The target is a DUF7344 domain-containing protein from Haladaptatus.

Its sequence is: MNDSEKRLDNIETVRNHPEEAYEPTLSSETIARVLKNQRRETICRVLANGSNVTTLDELVDTLVELEANATEAEIEPDRESLSIQLHHVHLPLLEDIGLIAYENRCGTVRYWGHSKIEKHLD

Our starting minibinder, 65 residues long, is: SEEAERILYEVYNYYKEKFKDNPKVLKYLDREKRELLELLREGLFKDYEEFMAFLFAFMKFIERQ

Folding the sequences together gives this model.
Amino acid sequence: MNDSEKRLDNIETVRNHPEEAYEPTLSSETIARVLKNQRRETICRVLANGSNVTTLDELVDTLVELEANATEAEIEPDRESLSIQLHHVHLPLLEDIGLIAYENRCGTVRYWGHSKIEKHLD
Amino acid sequence: SEEAERILYEVYNYYKEKFKDNPKVLKYLDREKRELLELLREGLFKDYEEFMAFLFAFMKFIERQ
């Protein structure tokens, strides 16, 4: 299924973890790579402007609305495709860098934040 | 992977030809191809099955247009 529990148990408990009141150190290159993808930038923007807890389903609903407004609404984004993309790619990536905690079983997303990322978002 | 990128191009080329007279669909195709190709090149799909799931969902959606 996943690579293995080794990846989950490795060195992710460093003191840089958000739960420990530390903001992880992110290089400018990493921040640029995270925000280069337009959908990922939008996700970060939505999370930074919302409550600290949301869900995959709520994020998808918001993205469908935002992208429909941006594209003249002739072909709305496919909700199923967006959900698959967020669940398998974007949310895990944002969790890997310490911006969020994503609970796969219930779809809960907790936003920790990151000052350097938020600075790029306005 | 190299095989996944080739399949992506084959699917999008098929639909580009099928919808060549529909600029709205072509614009959507171009955008989604770019997104998926970027994800493939970043190595962000866990495995081939996840990539194929995205591709099949996309194909089902575009066939309804």
């Amino acid at each position: 299924m996943n690579d293995s529990e080794k990846r989950l148990d490795n060195i992710e408990t460093v003191r840089n973890h958000p739960e420990e009141a530390y903001e992880p150190t992110l290089s400018s290159e990493t921040i640029a790579r995270v925000l280069k993808n337009q959908r990922r930038e939008t996700i970060c923007r939505v999370l930074a402007n919302g409550s600290n807890v949301t869900t995959l389903d709520e994020l998808v609903d918001t993205l469908v609305e935002l992208e429909a407004n941006a594209t003249e609404a002739e072909i709305e984004p496919d909700r199923e495709s967006l959900s698959i993309q967020l669940h398998h790619v974007h949310l895990p990536l944002l969790e890997d860098i310490g911006l969020i905690a994503y609970e796969n079983r219930c779809g809960t997303v907790r936003y920790w934040g990151h000052s350097k990322i938020e600075k790029h978002l306005d | 992977s190299e095989e996944a990128e080739r399949i992506l191009y084959e699917v999008y080329n098929y639909y580009k030809e099928k919808f060549k007279d529909n600029p709205k669909v072509l614009k959507y195709l171009d955008r989604e191809k770019r997104e998926l190709l970027e994800l493939l090149r970043e190595g962000l799909f866990k495995d081939y099955e996840e990539f194929m799931a995205f591709l099949f969902a996309f194909m089902k959606f575009i066939e309804r247009q």

Nothing here is measured in a lab: the structures are predicted, and each effect is judged by how a model rates the interface.

We begin with F61N+Q65M. The binder's F61, on helix 3, rests against the target's I75 and D78, while Q65, at the binder's tail, only grazes I75. This variant ranks worse, and the model cannot place it reliably on the target. Trading a large ring for a small polar amide is a plausible cause, but the two swaps cannot be separated. The starting design remains the template, meaning the best design so far, on which each variant is built.

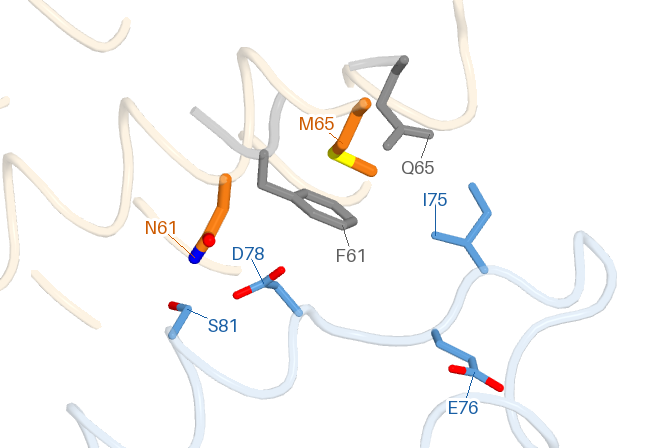
F61N+Q65M is shown near target I75, E76, D78 and S81, with old side chains in gray, new ones in orange and target residues in blue. The close-ups each come from a single predicted structure, whose polar contacts are dashed; the description keeps to bonds found in a majority of the models.

Now take F61R alone, which replaces that same ring against target I75 and D78 with a long, positive side chain. It ranks far worse, and no dependable pose emerges. You might expect arginine to pair with the aspartate, but the result suggests that covering the nonpolar isoleucine matters more.

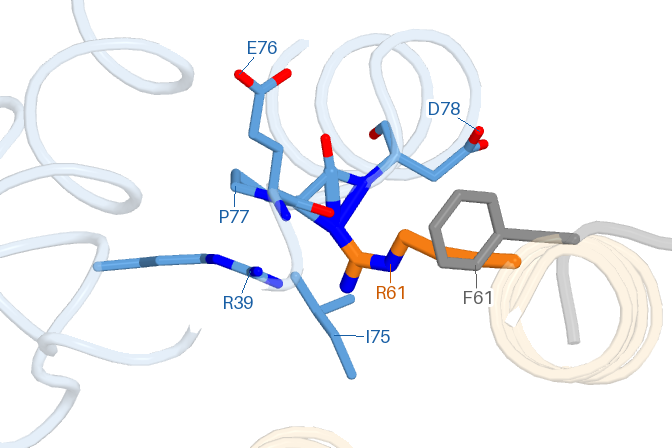
F61R is shown with target R39, I75, E76, P77 and D78.

Over on helix 2, we have K24L+E32P. The binder's K24 lies against target E74 and I75, and its E32 forms a salt bridge with target R39. The pair ranks far worse, with the binder's position left uncertain. Proline removes the negative charge and tends to disrupt a helix, so it is the natural suspect, although K24L may contribute.

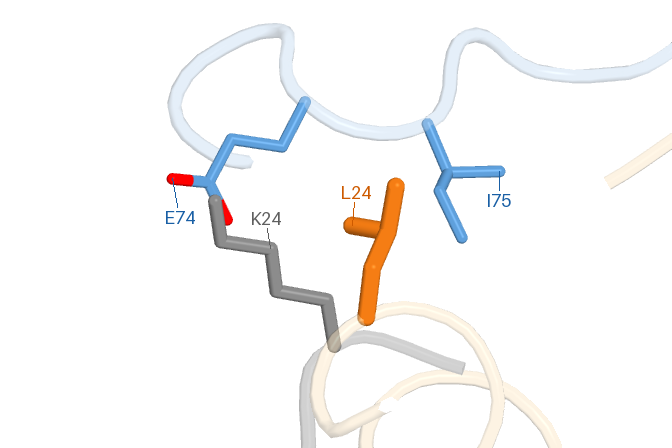
K24L appears beside target E74 and I75, with the variant laid onto the template's pose.

F61I keeps the binder's position 61 hydrophobic, where the phenylalanine meets target I75 and D78. The ranking is worse, and the model settles on no convincing arrangement. Hydrophobicity alone seems insufficient: the shorter, branched isoleucine probably lacks the reach and flat face of the ring.

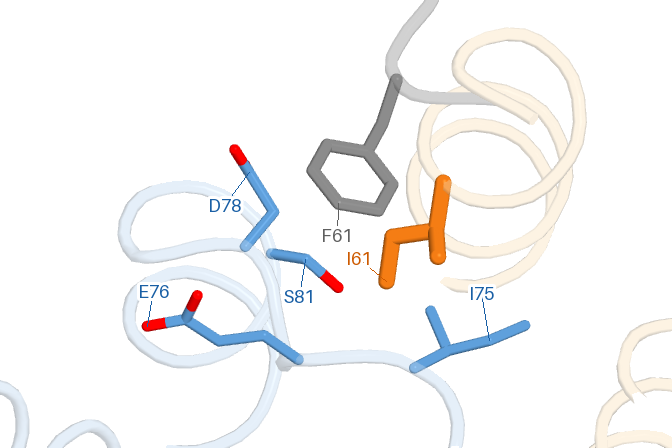
F61I is shown with target I75, E76, D78 and S81.

K46R exchanges one positive residue for another in the binder's loop between helices 2 and 3, where the lysine has no lasting contact with the target. This one ranks about the same. Arginine finds no steady partner either, which probably explains the tie, although binder A57 now touches target E80. We keep the template.

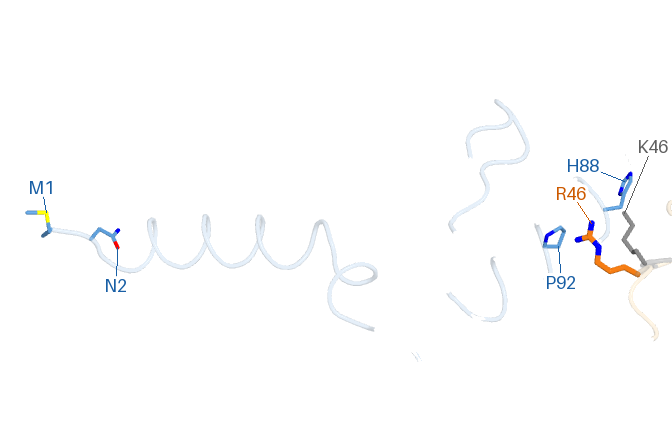
K46R is shown with target M1, N2, H88 and P92.

With E38Y, we replace a helix 2 glutamate that hydrogen-bonds to the target's N37. The variant comes out worse. Its placement is too uncertain to read new contacts, but a bulky ring may fit poorly at this polar spot, and the negative charge may be useful near target K36 and R40.

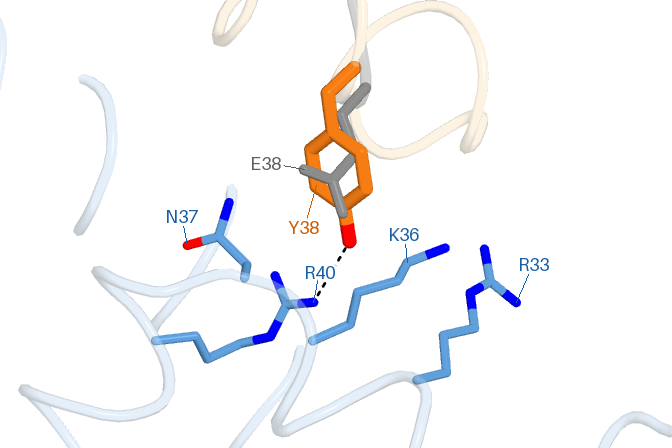
E38Y is shown among target R33, K36, N37 and R40.

Next is A53L, on helix 3, where the binder's alanine scarcely reaches target I84. It ranks far better and becomes the template. Leucine settles against both I84 and H88 of the target, though binder L39 loses its contact with target V89. The likely gain comes from filling space that a methyl group leaves open, using a nonpolar side chain that is also comfortable in a helix.

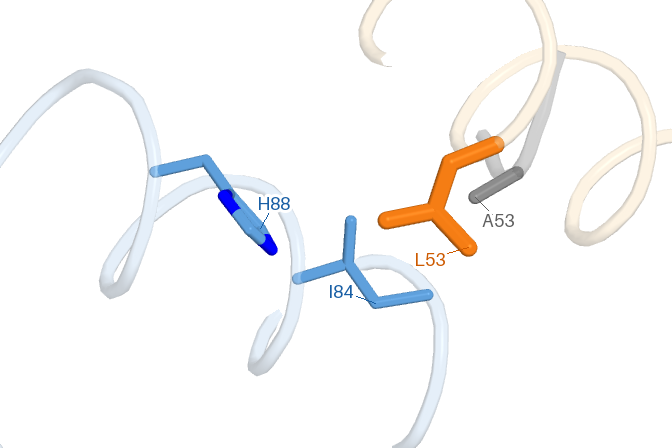
A53L is shown beside target I84 and H88.

On that background, R31L replaces a helix 2 arginine that just brushes target T71, A73 and I75. The result is a far worse ranking. Leucine makes no consistent contact, while binder K27 picks up one with target E72. Losing such light contacts hardly explains the drop; perhaps the arginine's charge complements this acidic stretch of the target from a distance.

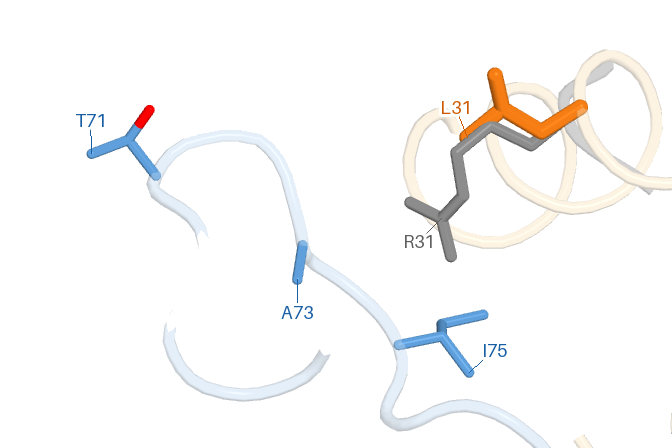
R31L is shown with target T71, A73 and I75.

E38Y+K60Y puts a tyrosine on each of helices 2 and 3. In the template, binder E38 leans on target N37 and hydrogen-bonds to it, and binder K60 forms a salt bridge with target E80. Together the swaps rank far worse and yield no trustworthy pose. Giving up both polar pairings is a reasonable explanation. E38Y already hurts on the earlier template, so we cannot say how much K60Y adds.

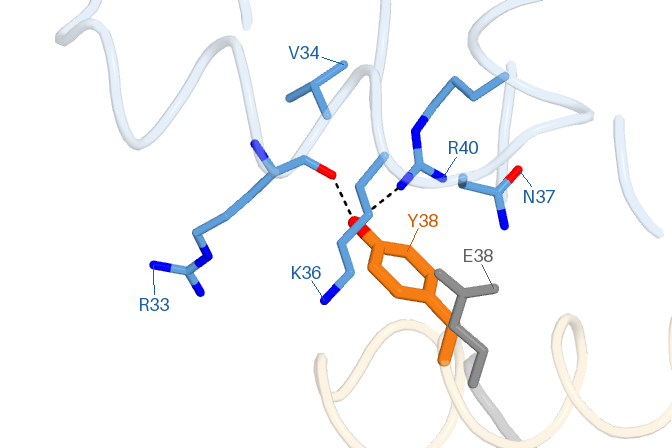
The E38Y swap is shown with target R33, V34, K36, N37 and R40.

Consider F54Y+F61R, both on helix 3. The binder's F54 sits against target I84, Q85, H88 and V89, and its F61 against target I75 and D78. This variant also ranks far worse, and the model is unsure where it sits. F61R alone does serious damage to the starting design and could account for this. Burying a tyrosine hydroxyl might cost something too, but that swap is not isolated.

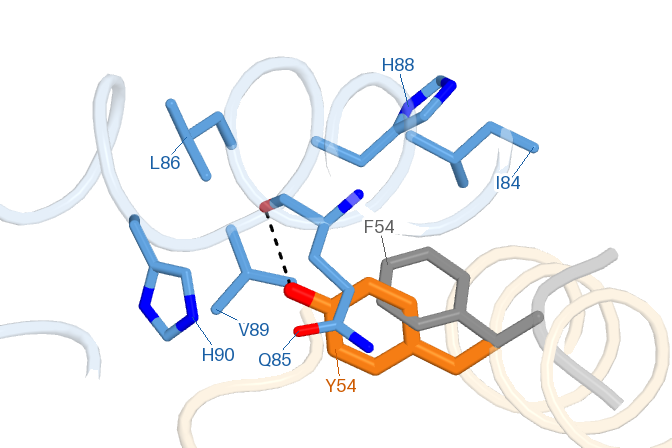
F54Y is shown against target I84, Q85, L86, H88, V89 and H90.

K24R preserves the charge of a helix 2 lysine that lies along target E74 and I75. It ranks worse. Arginine keeps the contact with I75 but loses the one with E74, which suggests that shape matters here, and that its broad, flat tip fits less well than the slimmer lysine.

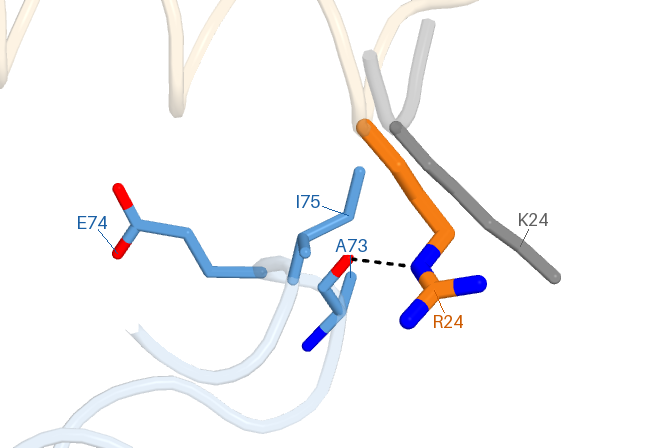
K24R is shown beside target A73, E74 and I75.

At the binder's tail, Q65F replaces the glutamine that skims target I75. The ranking is essentially unchanged, so the swap is not carried forward. Phenylalanine does make fuller contact with I75. That may add little because a chain end tends to be mobile, and other binder side chains already cover this isoleucine.

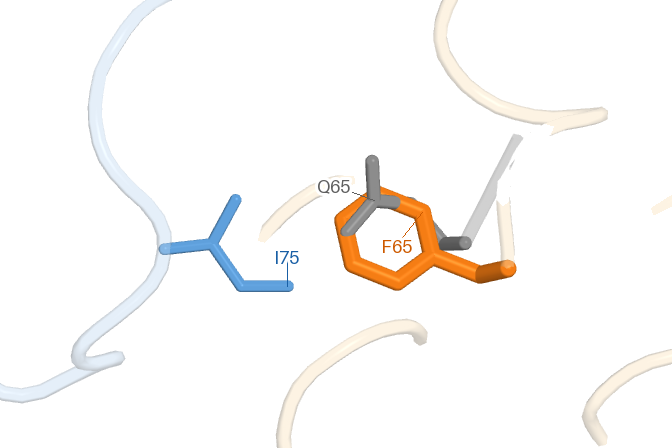
Q65F is shown next to target I75.

K60H changes the helix 3 lysine that pairs with target E80. Here the design ranks worse. Histidine holds no steady contact with the target; being shorter and mostly uncharged at neutral pH, it probably supplies neither the reach nor the charge for that salt bridge.

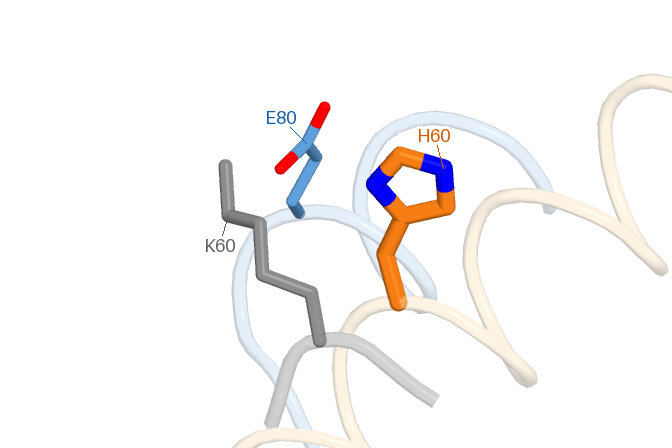
K60H is shown with target E80.

Back on helix 2, E32M puts a neutral side chain of similar length in place of the glutamate that bridges to target R39. It ranks far worse. Methionine finds no stable partner, and binder E35 takes up a salt bridge with R39 instead. Meanwhile, binder E35 and E38 both lose their hydrogen bonds to target N37, and binder F54 comes away from target H88. The original bridge seems to hold a wider network in register.

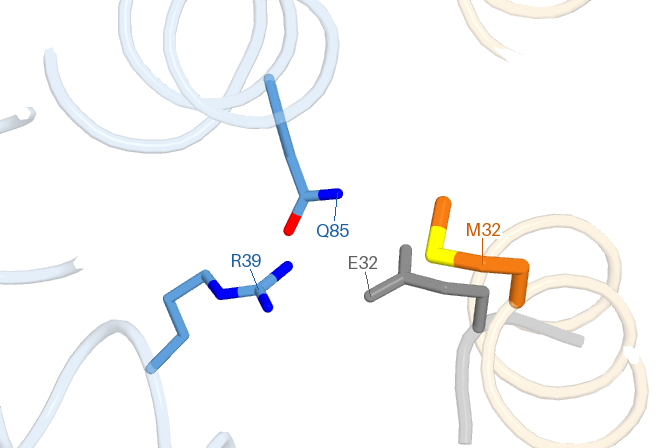
E32M is shown with target R39 and Q85.

One helical turn along comes E35T, at a binder glutamate that hydrogen-bonds to target N37 and rests against target R39. The variant ranks worse than the template. Threonine only lightly touches target R39 and Q85, and binder E38 also loses its hydrogen bond to N37. A new salt bridge from binder K27 to target E74 and a contact from binder A57 to target E80 do not compensate. Threonine is probably too short, and its branching is less suited to a helix.

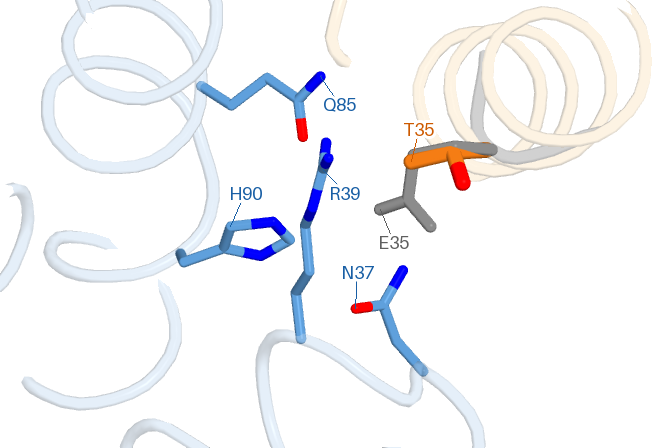
E35T is shown among target N37, R39, Q85 and H90.

What about E32Y, which gives the binder an aromatic ring and a hydroxyl where glutamate pairs with target R39? It ranks far worse, with no reliable picture of the complex. Tyrosine can stack against arginine in principle, but every replacement tried at this position is consistent with a need for the negative charge.

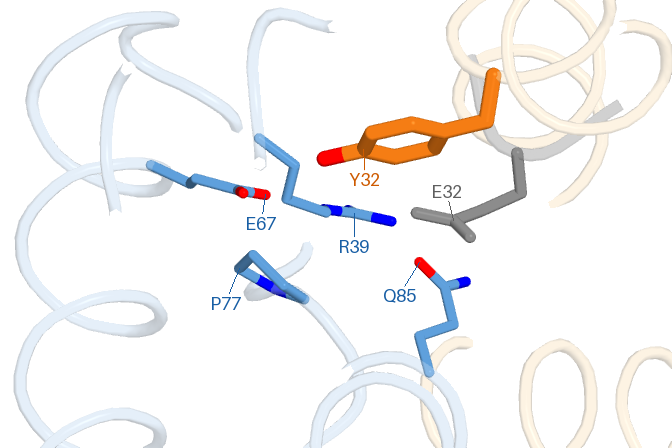
E32Y appears with target R39, E67, P77 and Q85, with the variant laid onto the template's pose.

K27A+F54M combines two different sites on the binder. K27, on helix 2, has no persistent target contact, whereas F54, on helix 3, presses against target I84, Q85, H88 and V89. The pair ranks better and is our new template. A27 has no steady contact either, M54 keeps those with I84 and Q85, and binder R31 now meets target T71. Flexible methionine may fit more easily beside binder L53, or alanine may steady helix 2; we cannot credit either swap alone.

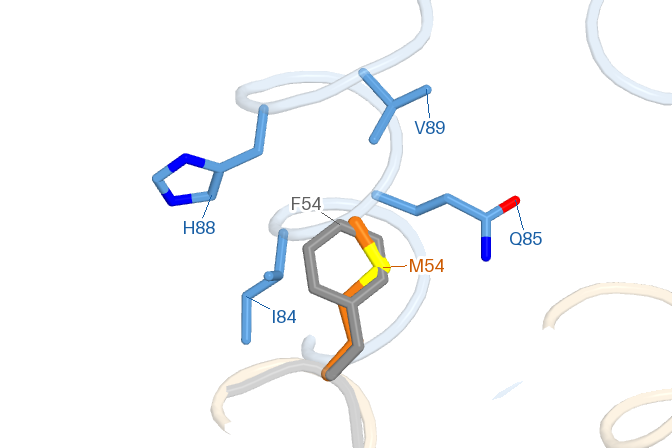
F54M is shown against target I84, Q85, H88 and V89.

L44A shortens a leucine in the binder's loop that contacts target V89 and L93. It ranks better, and we carry it forward. Alanine retains V89 and gives up L93, and contacts shift along helix 2. Binder R31 leaves target T71, forms a salt bridge with target E67 and lies against target E74. Binder K24 trades target I75 for A73, and binder E35 stops resting on target R39. The smaller side chain may let the binder settle at a slightly different angle, with better charge pairing.

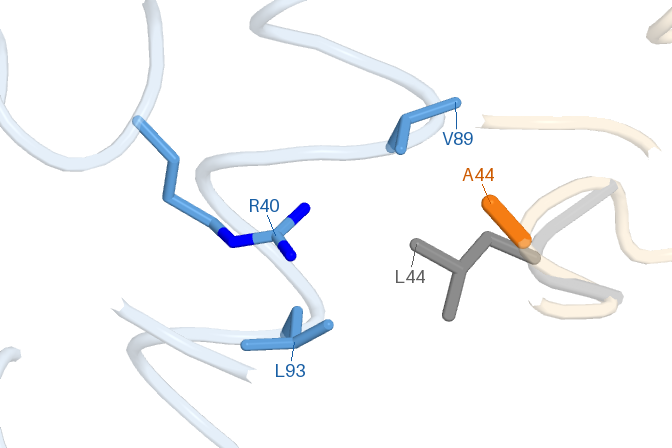
L44A is shown with target R40, V89 and L93.

That makes K27A+L44A+A53L+F54M the best design overall. It ranks far better than the start, and its interface is predicted with confidence.

Its sequence is: SEEAERILYEVYNYYKEKFKDNPKVLAYLDREKRELLELLREGAFKDYEEFMLMLFAFMKFIERQ

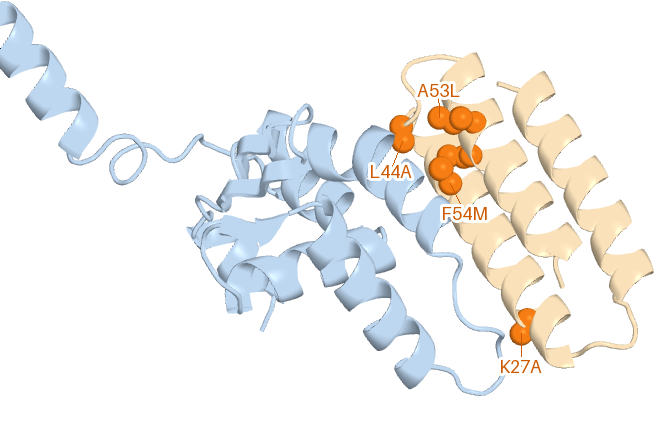
The whole final complex is shown with the target in pale blue, the binder in pale orange and the side chains of K27A+L44A+A53L+F54M as orange spheres.

So what does this target want from a binder? The predictions favor nonpolar side chains along the target helix bearing I84, Q85, H88 and V89. On the binder, that means leucine at 53, methionine at 54 (tested only alongside alanine at 27) and a small alanine at 44. Binder L39, F45 and E50 also line that helix, and binder E42 pairs with target R40, though none of these is varied. Around target I75, the predictions favor phenylalanine at binder position 61, with V25 and Y28 sharing that surface, and lysine over arginine at nearby position 24.

They also favor charged side chains with the reach to meet their partners: binder E32 for target R39, binder E35 for target N37, binder K60 for target E80, and binder R31 for target E67 and E74. Glutamate is preferred to tyrosine at binder position 38, although its hydrogen bond is absent from the final model. What to avoid, by these predictions, is removing those charges, especially at 31 and 32, or replacing the ring at 61 with a polar, charged or smaller branched side chain. And an added contact need not help: a ring at the binder's tail makes no real difference, while a smaller residue in its loop ranks better.